Mutating a minibinder against a Perkinsus glutaredoxin domain

The starting design is a 68-residue minibinder that meets its target, a glutaredoxin domain-containing protein from Perkinsus, mainly through two strands and the loop between them. All structures and binding effects here are computed predictions, not measurements.

Target sequence: MSLFPSDTDDEMKALKGASLDEVITARDCVIFSTPACGWCIKAKRFLTEDLMVRCNFYSLHDSPLLARDLINKTGMRTVPNIYIKGRHVGGYDELQKIYRKCRSGDPVDTDQPICDFMARGHDAVLKASE

Starting design: DEDIVEIVFAENNGKSADLFIISINPKKTSKEEIKKIIKYLYEKYKEQGLSEELIIKILKELIDKLLQ

This is the structural model for those sequences.
């Protein structure tokens, strides 16, 4: 059994103590999590394994002030809580709903940067094959 | 505002987990009350599937903060 299946990724550890806005903008994809969050793991696997894009955990367990700021900013008291390209996606269900609309060619205009991000992995493979 | 120590944990609720922030003022909380909170967190982390080693690490960090 993994000790830290959804703890803060190593590349995000330098951001401990940073403001919420700094964490949200430091990487293209951030999943706010806790150390044993199964749906956080499912969200990260979907993004990194299925879509082949990079996405980072930031665990809230030792960051209570940031957790309060996140709840106040988003109105969500749950994890996973996902930001892509600085835009609030929401949780796992919201991520899946946006992805389905991106795939069907019918995303809302404001989700287009999220759609572009989620397509990067496959786009990079296609471009390399040309 | 004072020496309040907080920890965040989550409890699974279907397709997400609810966040809880536990706040302890060590100047206003007896050692017996602190022991009960530590036991509660231990049981909750165990229910969530955390390994014993990780649970002990988290709780030791909390206890160290409370003793400051």
């Amino acid at each position: 059994m993994s000790l830290f299946p959804s703890d803060t990724d190593d590349e995000m550890k330098a951001l401990k103590g940073a403001s919420l806005d700094e964490v949200i903008t430091a990487r293209d994809c951030v999943i706010f999590s806790t150390p044993a969050c199964g749906w956080c793991i499912k969200a990260k696997r979907f993004l990194t394994e299925d879509l082949m894009v990079r996405c980072n955990f930031y665990s809230l367990h030792d960051s209570p002030l940031l957790a309060r700021d996140l709840i106040n900013k988003t109105g969500m008291r749950t994890v996973p809580n996902i930001y892509i390209k600085g835009r609030h996606v929401g949780g796992y269900d919201e991520l899946q709903k946006i992805y389905r609309k991106c795939r069907s060619g019918d995303p809302v205009d404001t989700d287009q940067p999220i759609c572009d991000f989620m397509a990067r992995g496959h786009d990079a493979v296609l471009k390399a094959s040309e | 505002d004072e020496d309040i120590v907080e920890i965040v944990f989550a409890e699974n609720n279907g397709k997400s987990a609810d966040l809880f922030i536990i706040s302890i003022n060590p100047k206003k909380t007896s050692k017996e009350e602190i022991k009960k909170i530590i036991k509660y967190l231990y049981e909750k982390y165990k229910e969530q599937g955390l390994s014993e080693e990780l649970i002990i690490k988290i709780l030791k960090e909390l206890i160290d903060k409370l003793l400051q």

The binder's first strand runs past target Thr34, Leu60, His61 and Pro64, while its second forms backbone hydrogen bonds with target Arg77 and Val79. The connecting loop reaches target Trp39 and Asp93, and the second helix rests against target Phe4. All mutations are in the binder, and each mutant is compared with the working design, the best one so far.

Should we expect I58R, in the second helix, to boost binding?

Result: No, expect a decline. Ile58 only grazes target His61, whereas arginine hydrogen-bonds to it and contacts target Pro35. However, binder Val8 loses its backbone hydrogen bond to His61 and binder Leu54 leaves target Phe4, which may outweigh the gain.

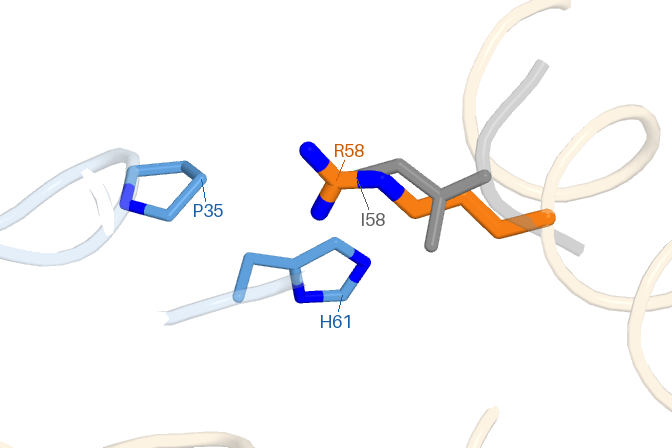
I58R beside target Pro35 and His61, with the old side chain gray, the new one orange and target residues blue. Each close-up shows one of several predicted models, with close polar atoms joined by dashes; the discussion ignores those that don't recur across predictions.

How would you characterise the binding outcome of A17K, in the second strand?

Result: Impaired binding is predicted. Lysine keeps alanine's backbone hydrogen bond with target Val79, lies against target Cys37 and Val79, and bonds to the backbone of target Pro35 and Ala36. These gains do not explain the decline, though partly burying a charge could be costly.

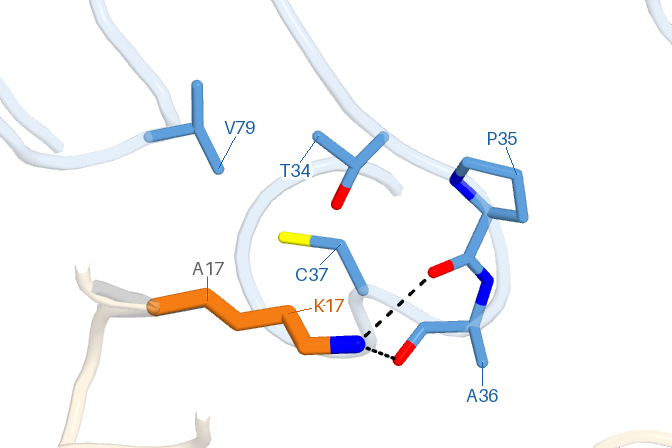
A17K with target Pro35, Ala36, Cys37 and Val79.

What does S23D, in the second strand, do to affinity for the target?

Result: It lowers the predicted affinity. Serine hardly reaches target Arg68, and aspartate forms a salt bridge with it. Binder Val8 meanwhile loses its packing and backbone bond with target His61, so the new charge pair may come at the first strand's expense.

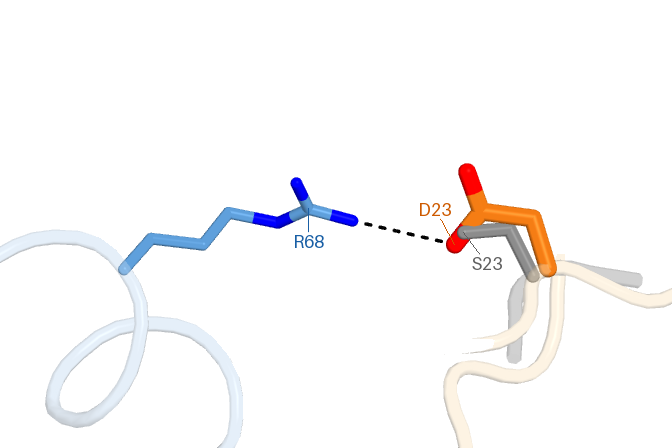
S23D beside target Arg68.

Is E6F, in the first strand, likely to boost binding?

Result: No, a decline is expected. Phenylalanine keeps the contact with target Pro64 and adds target Leu65, but cannot replace glutamate's salt bridge to target Arg68. Binder Val8 also loses its hold on target His61. The extra nonpolar contact apparently fails to compensate.

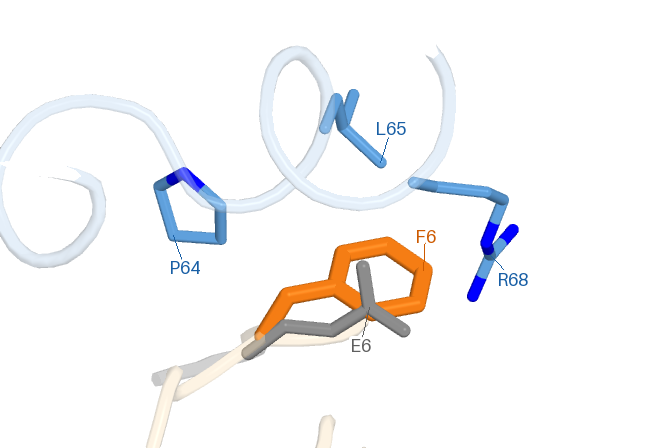
E6F with target Pro64, Leu65 and Arg68.

What is the binding outcome of V8H, in the first strand?

Result: Severely impaired binding is predicted. Valine nestles among target Leu60, His61 and Pro64 while its backbone bonds to His61. The mutant cannot be placed reliably on the target, so its contacts are unknown, but a larger, more polar ring plausibly fits this spot poorly.

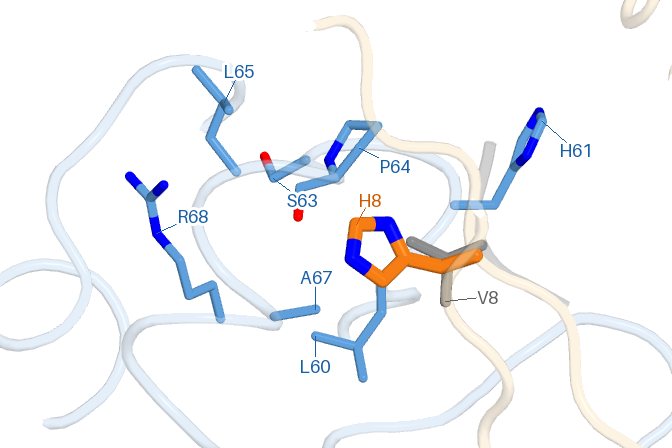
V8H with target Leu60, His61, Pro64 and their neighbours.

What does E6D do to affinity?

Result: It lowers the computed affinity. Aspartate retains the charge and the contact with target Pro64, but loses the salt bridge to target Arg68, and binder Val8 again parts from target His61. Together with E6F, this suggests that position 6 needs glutamate's reach as well as its charge.

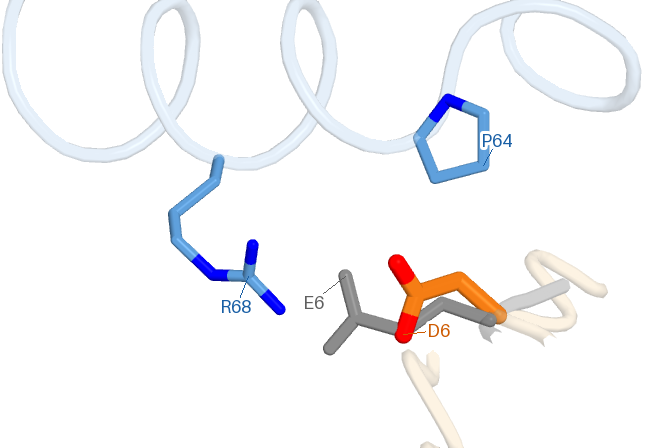
E6D with target Pro64 and Arg68.

Should we expect L19D, in the second strand, to strengthen binding?

Result: No, expect a steep decline. Leucine lies against target Leu60, Arg77, Thr78 and Val79 and shares a backbone hydrogen bond with Arg77. No dependable binding arrangement emerges for aspartate, which probably removes nonpolar packing and puts a charge where water cannot easily stabilise it.

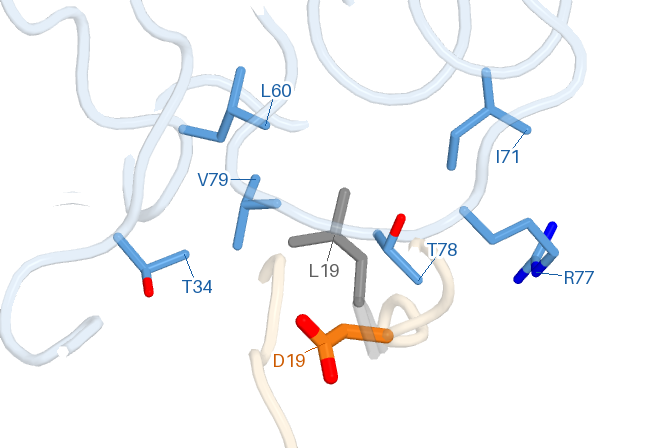
L19D laid onto the working design's pose, near target Leu60, Ile71, Arg77, Thr78 and Val79.

How would you characterise binding after L19N?

Result: It is greatly impaired in the prediction. Leucine's contacts again give way to an uncertain placement. Asparagine is neutral, so charge alone cannot account for both results, and the loss of a hydrophobic side chain is the likelier common cause.

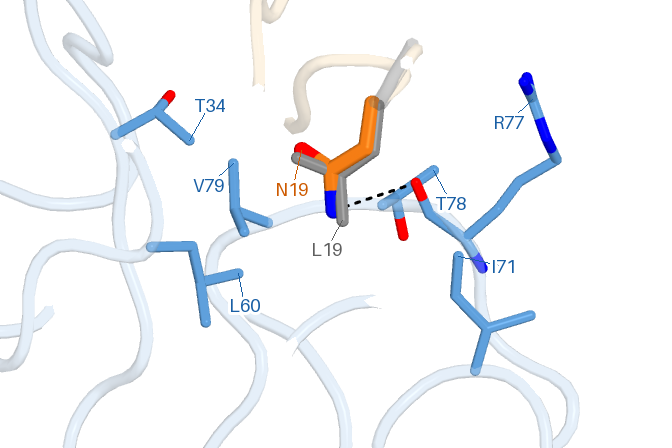
L19N with target Leu60, Ile71, Arg77, Thr78 and Val79.

What does V8N do to affinity?

Result: It sharply lowers the predicted affinity. Valine's fit against target Leu60, His61 and Pro64 is replaced by no trustworthy arrangement. Asparagine is close to valine in size, which points to nonpolar character, and perhaps valine's preference for strands, as what both replacements lack.

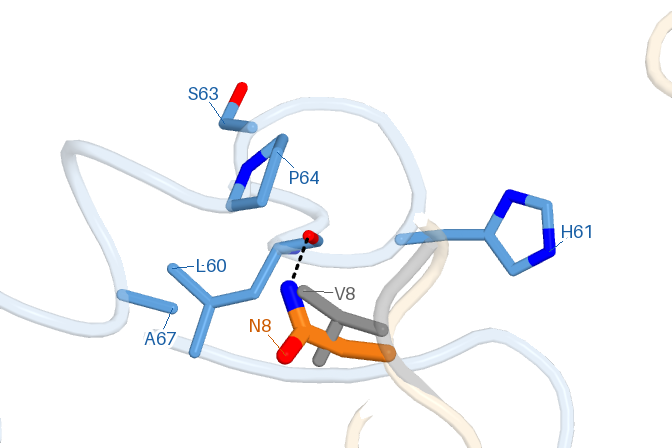
V8N with target Leu60, His61, Ser63, Pro64 and Ala67.

Is S16Q, in the second strand, likely to boost binding?

Result: No, expect essentially no change. Both side chains contact target Thr78, and glutamine adds a hydrogen bond to it. Such a bond may gain little because it replaces bonds to water. The starting sequence remains the working design.

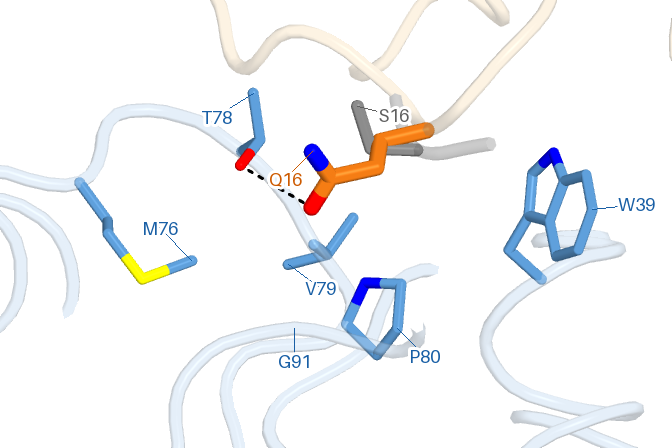
S16Q with target Trp39, Thr78, Val79 and their neighbours.

What is the binding outcome of A10G, in the first strand?

Result: Improved binding is predicted, and A10G enters the working design. Alanine rests against target Thr34, while glycine only skims Thr34 and neighbouring Pro35. Binder Asn12 gains a hydrogen bond to the backbone of target Ala36, and binder Ala17 meets target Cys37. Removing the methyl group may let the strands settle better, even though binder Leu54 leaves target Phe4 and binder Glu61 approaches the like-charged target Asp62.

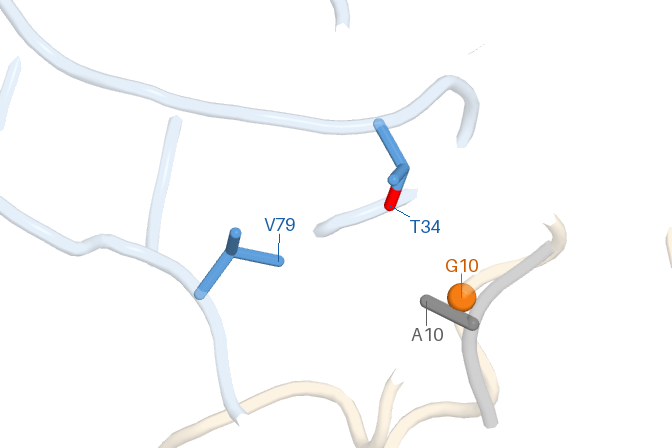
A10G with target Thr34 and Val79.

What does A17W do to the affinity of this new working design?

Result: It leaves predicted affinity about the same and is not kept. Tryptophan preserves the backbone bond to target Val79 and extends alanine's packing from target Cys37 to Ala36, Trp39 and Val79. Losses elsewhere may cancel this gain: binder Asn12 no longer bonds to target Ala36, and binder Lys15 comes off target Trp39.

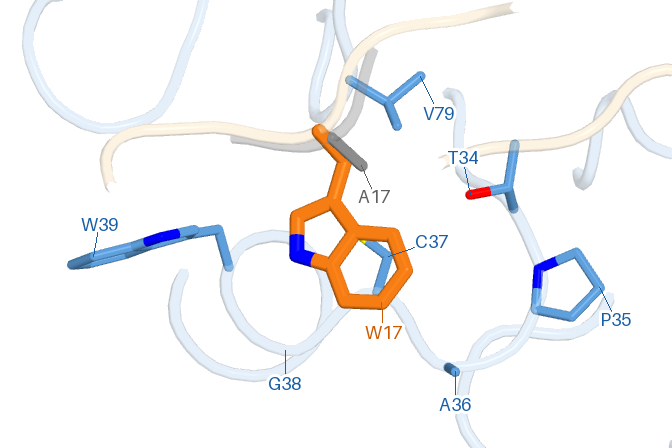
A17W with target Ala36, Cys37, Trp39 and Val79.

Should we expect A17I to boost binding?

Result: No, expect a decline. Isoleucine keeps alanine's contacts and adds packing against target Val79. However, binder Asn12 and Gly14 lose their hydrogen bonds to target Ala36 and Trp39 respectively, and binder Leu19 loses contact with target Ile71. A new backbone bond from binder Lys15 to Trp39 seems insufficient. Since tryptophan is tolerated, branching near the backbone is a likelier problem than size.

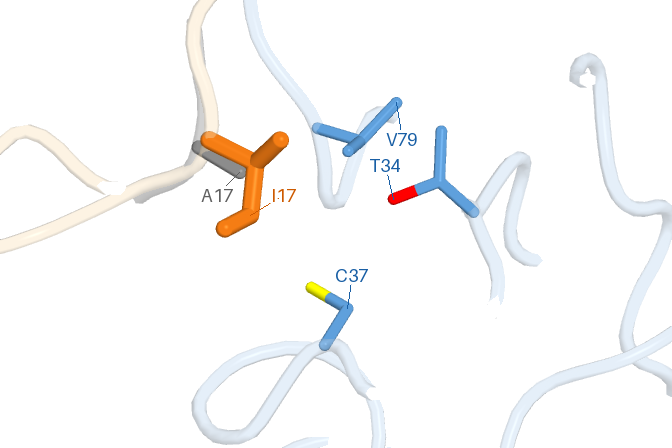
A17I with target Thr34, Cys37 and Val79.

How would you characterise binding after L19E?

Result: Severely impaired binding is predicted. In the working design, leucine touches target Leu60, Ile71, Arg77, Thr78 and Val79, whereas the mutant has no reliable placement. Glutamate is longer than aspartate or asparagine yet also fares badly, supporting the inference that this site needs hydrophobic character.

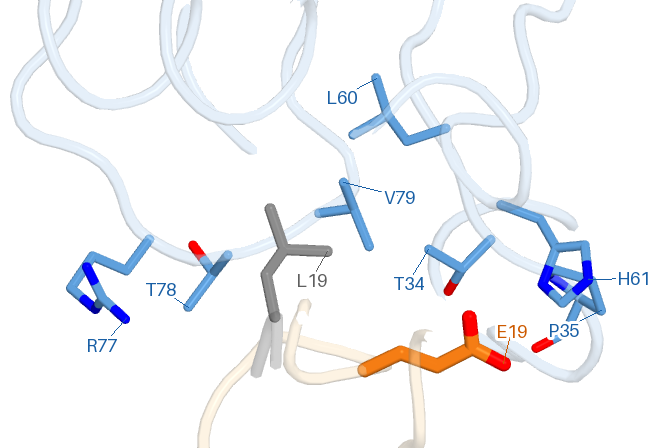
L19E laid onto the working design's pose, near target Leu60, Arg77, Thr78 and Val79.

What does D18E, in the second strand, do to affinity?

Result: It raises the predicted affinity, and the working design becomes A10G+D18E. Aspartate and glutamate both make only glancing contact with target Arg77 and Thr78, so the contacts do not explain the gain. Glutamate is generally better suited to strands, which might contribute.

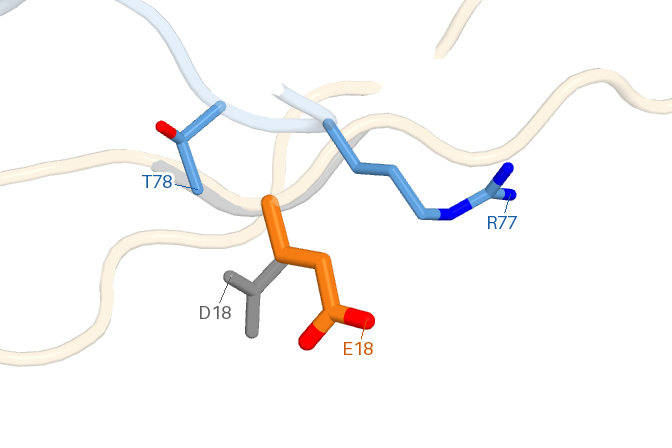
D18E beside target Arg77 and Thr78.

Is I58M likely to strengthen binding?

Result: No, a decline is expected. In the working design, Ile58 sits against target Phe4 and Pro35. Methionine trades Phe4 for target His61, which binder Ile7 and Tyr45 also engage, and binder Lys65 gains a salt bridge to target Asp62. Binder Leu19, however, loses contact with target Thr78. As with I58R, reaching toward His61 may disturb more valuable strand contacts.

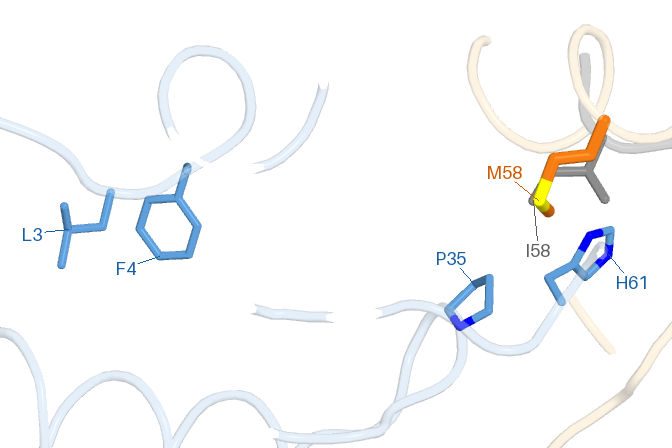
I58M with target Leu3, Phe4, Pro35 and His61.

The best design overall is A10G+D18E, which has a confidently modelled interface and is predicted to bind far better than the start.

Final design: DEDIVEIVFGENNGKSAELFIISINPKKTSKEEIKKIIKYLYEKYKEQGLSEELIIKILKELIDKLLQ

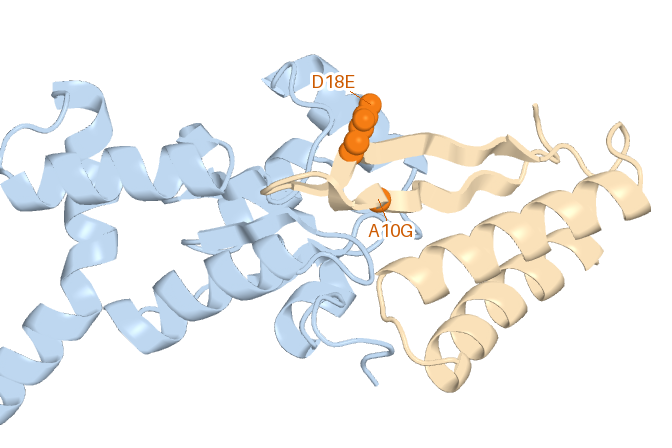
The final complex, with the target pale blue, the binder pale orange and the A10G+D18E positions as orange spheres.

The predictions favour a binder anchored by hydrophobic strand residues: valine at position 8 against target Leu60, His61 and Pro64, and leucine at 19 against target Leu60, Ile71 and Val79. Backbone hydrogen bonds to target His61, Arg77 and Val79 align the strands. Around them, the favoured design keeps Glu6 for its reach to target Arg68, Gly14 and Lys15 beside target Trp39, and Ile58 against target Phe4 and Pro35. Glycine is preferred to alanine at binder position 10 and glutamate to aspartate at 18, while serine at 16 and alanine at 17 suffice.

The predictions argue most strongly against polar side chains at binder position 8 and polar or acidic ones at 19. They also disfavour lysine or isoleucine at 17, and new contacts from positions 23 or 58 that come at the cost of those made by binder Val8 or Leu19.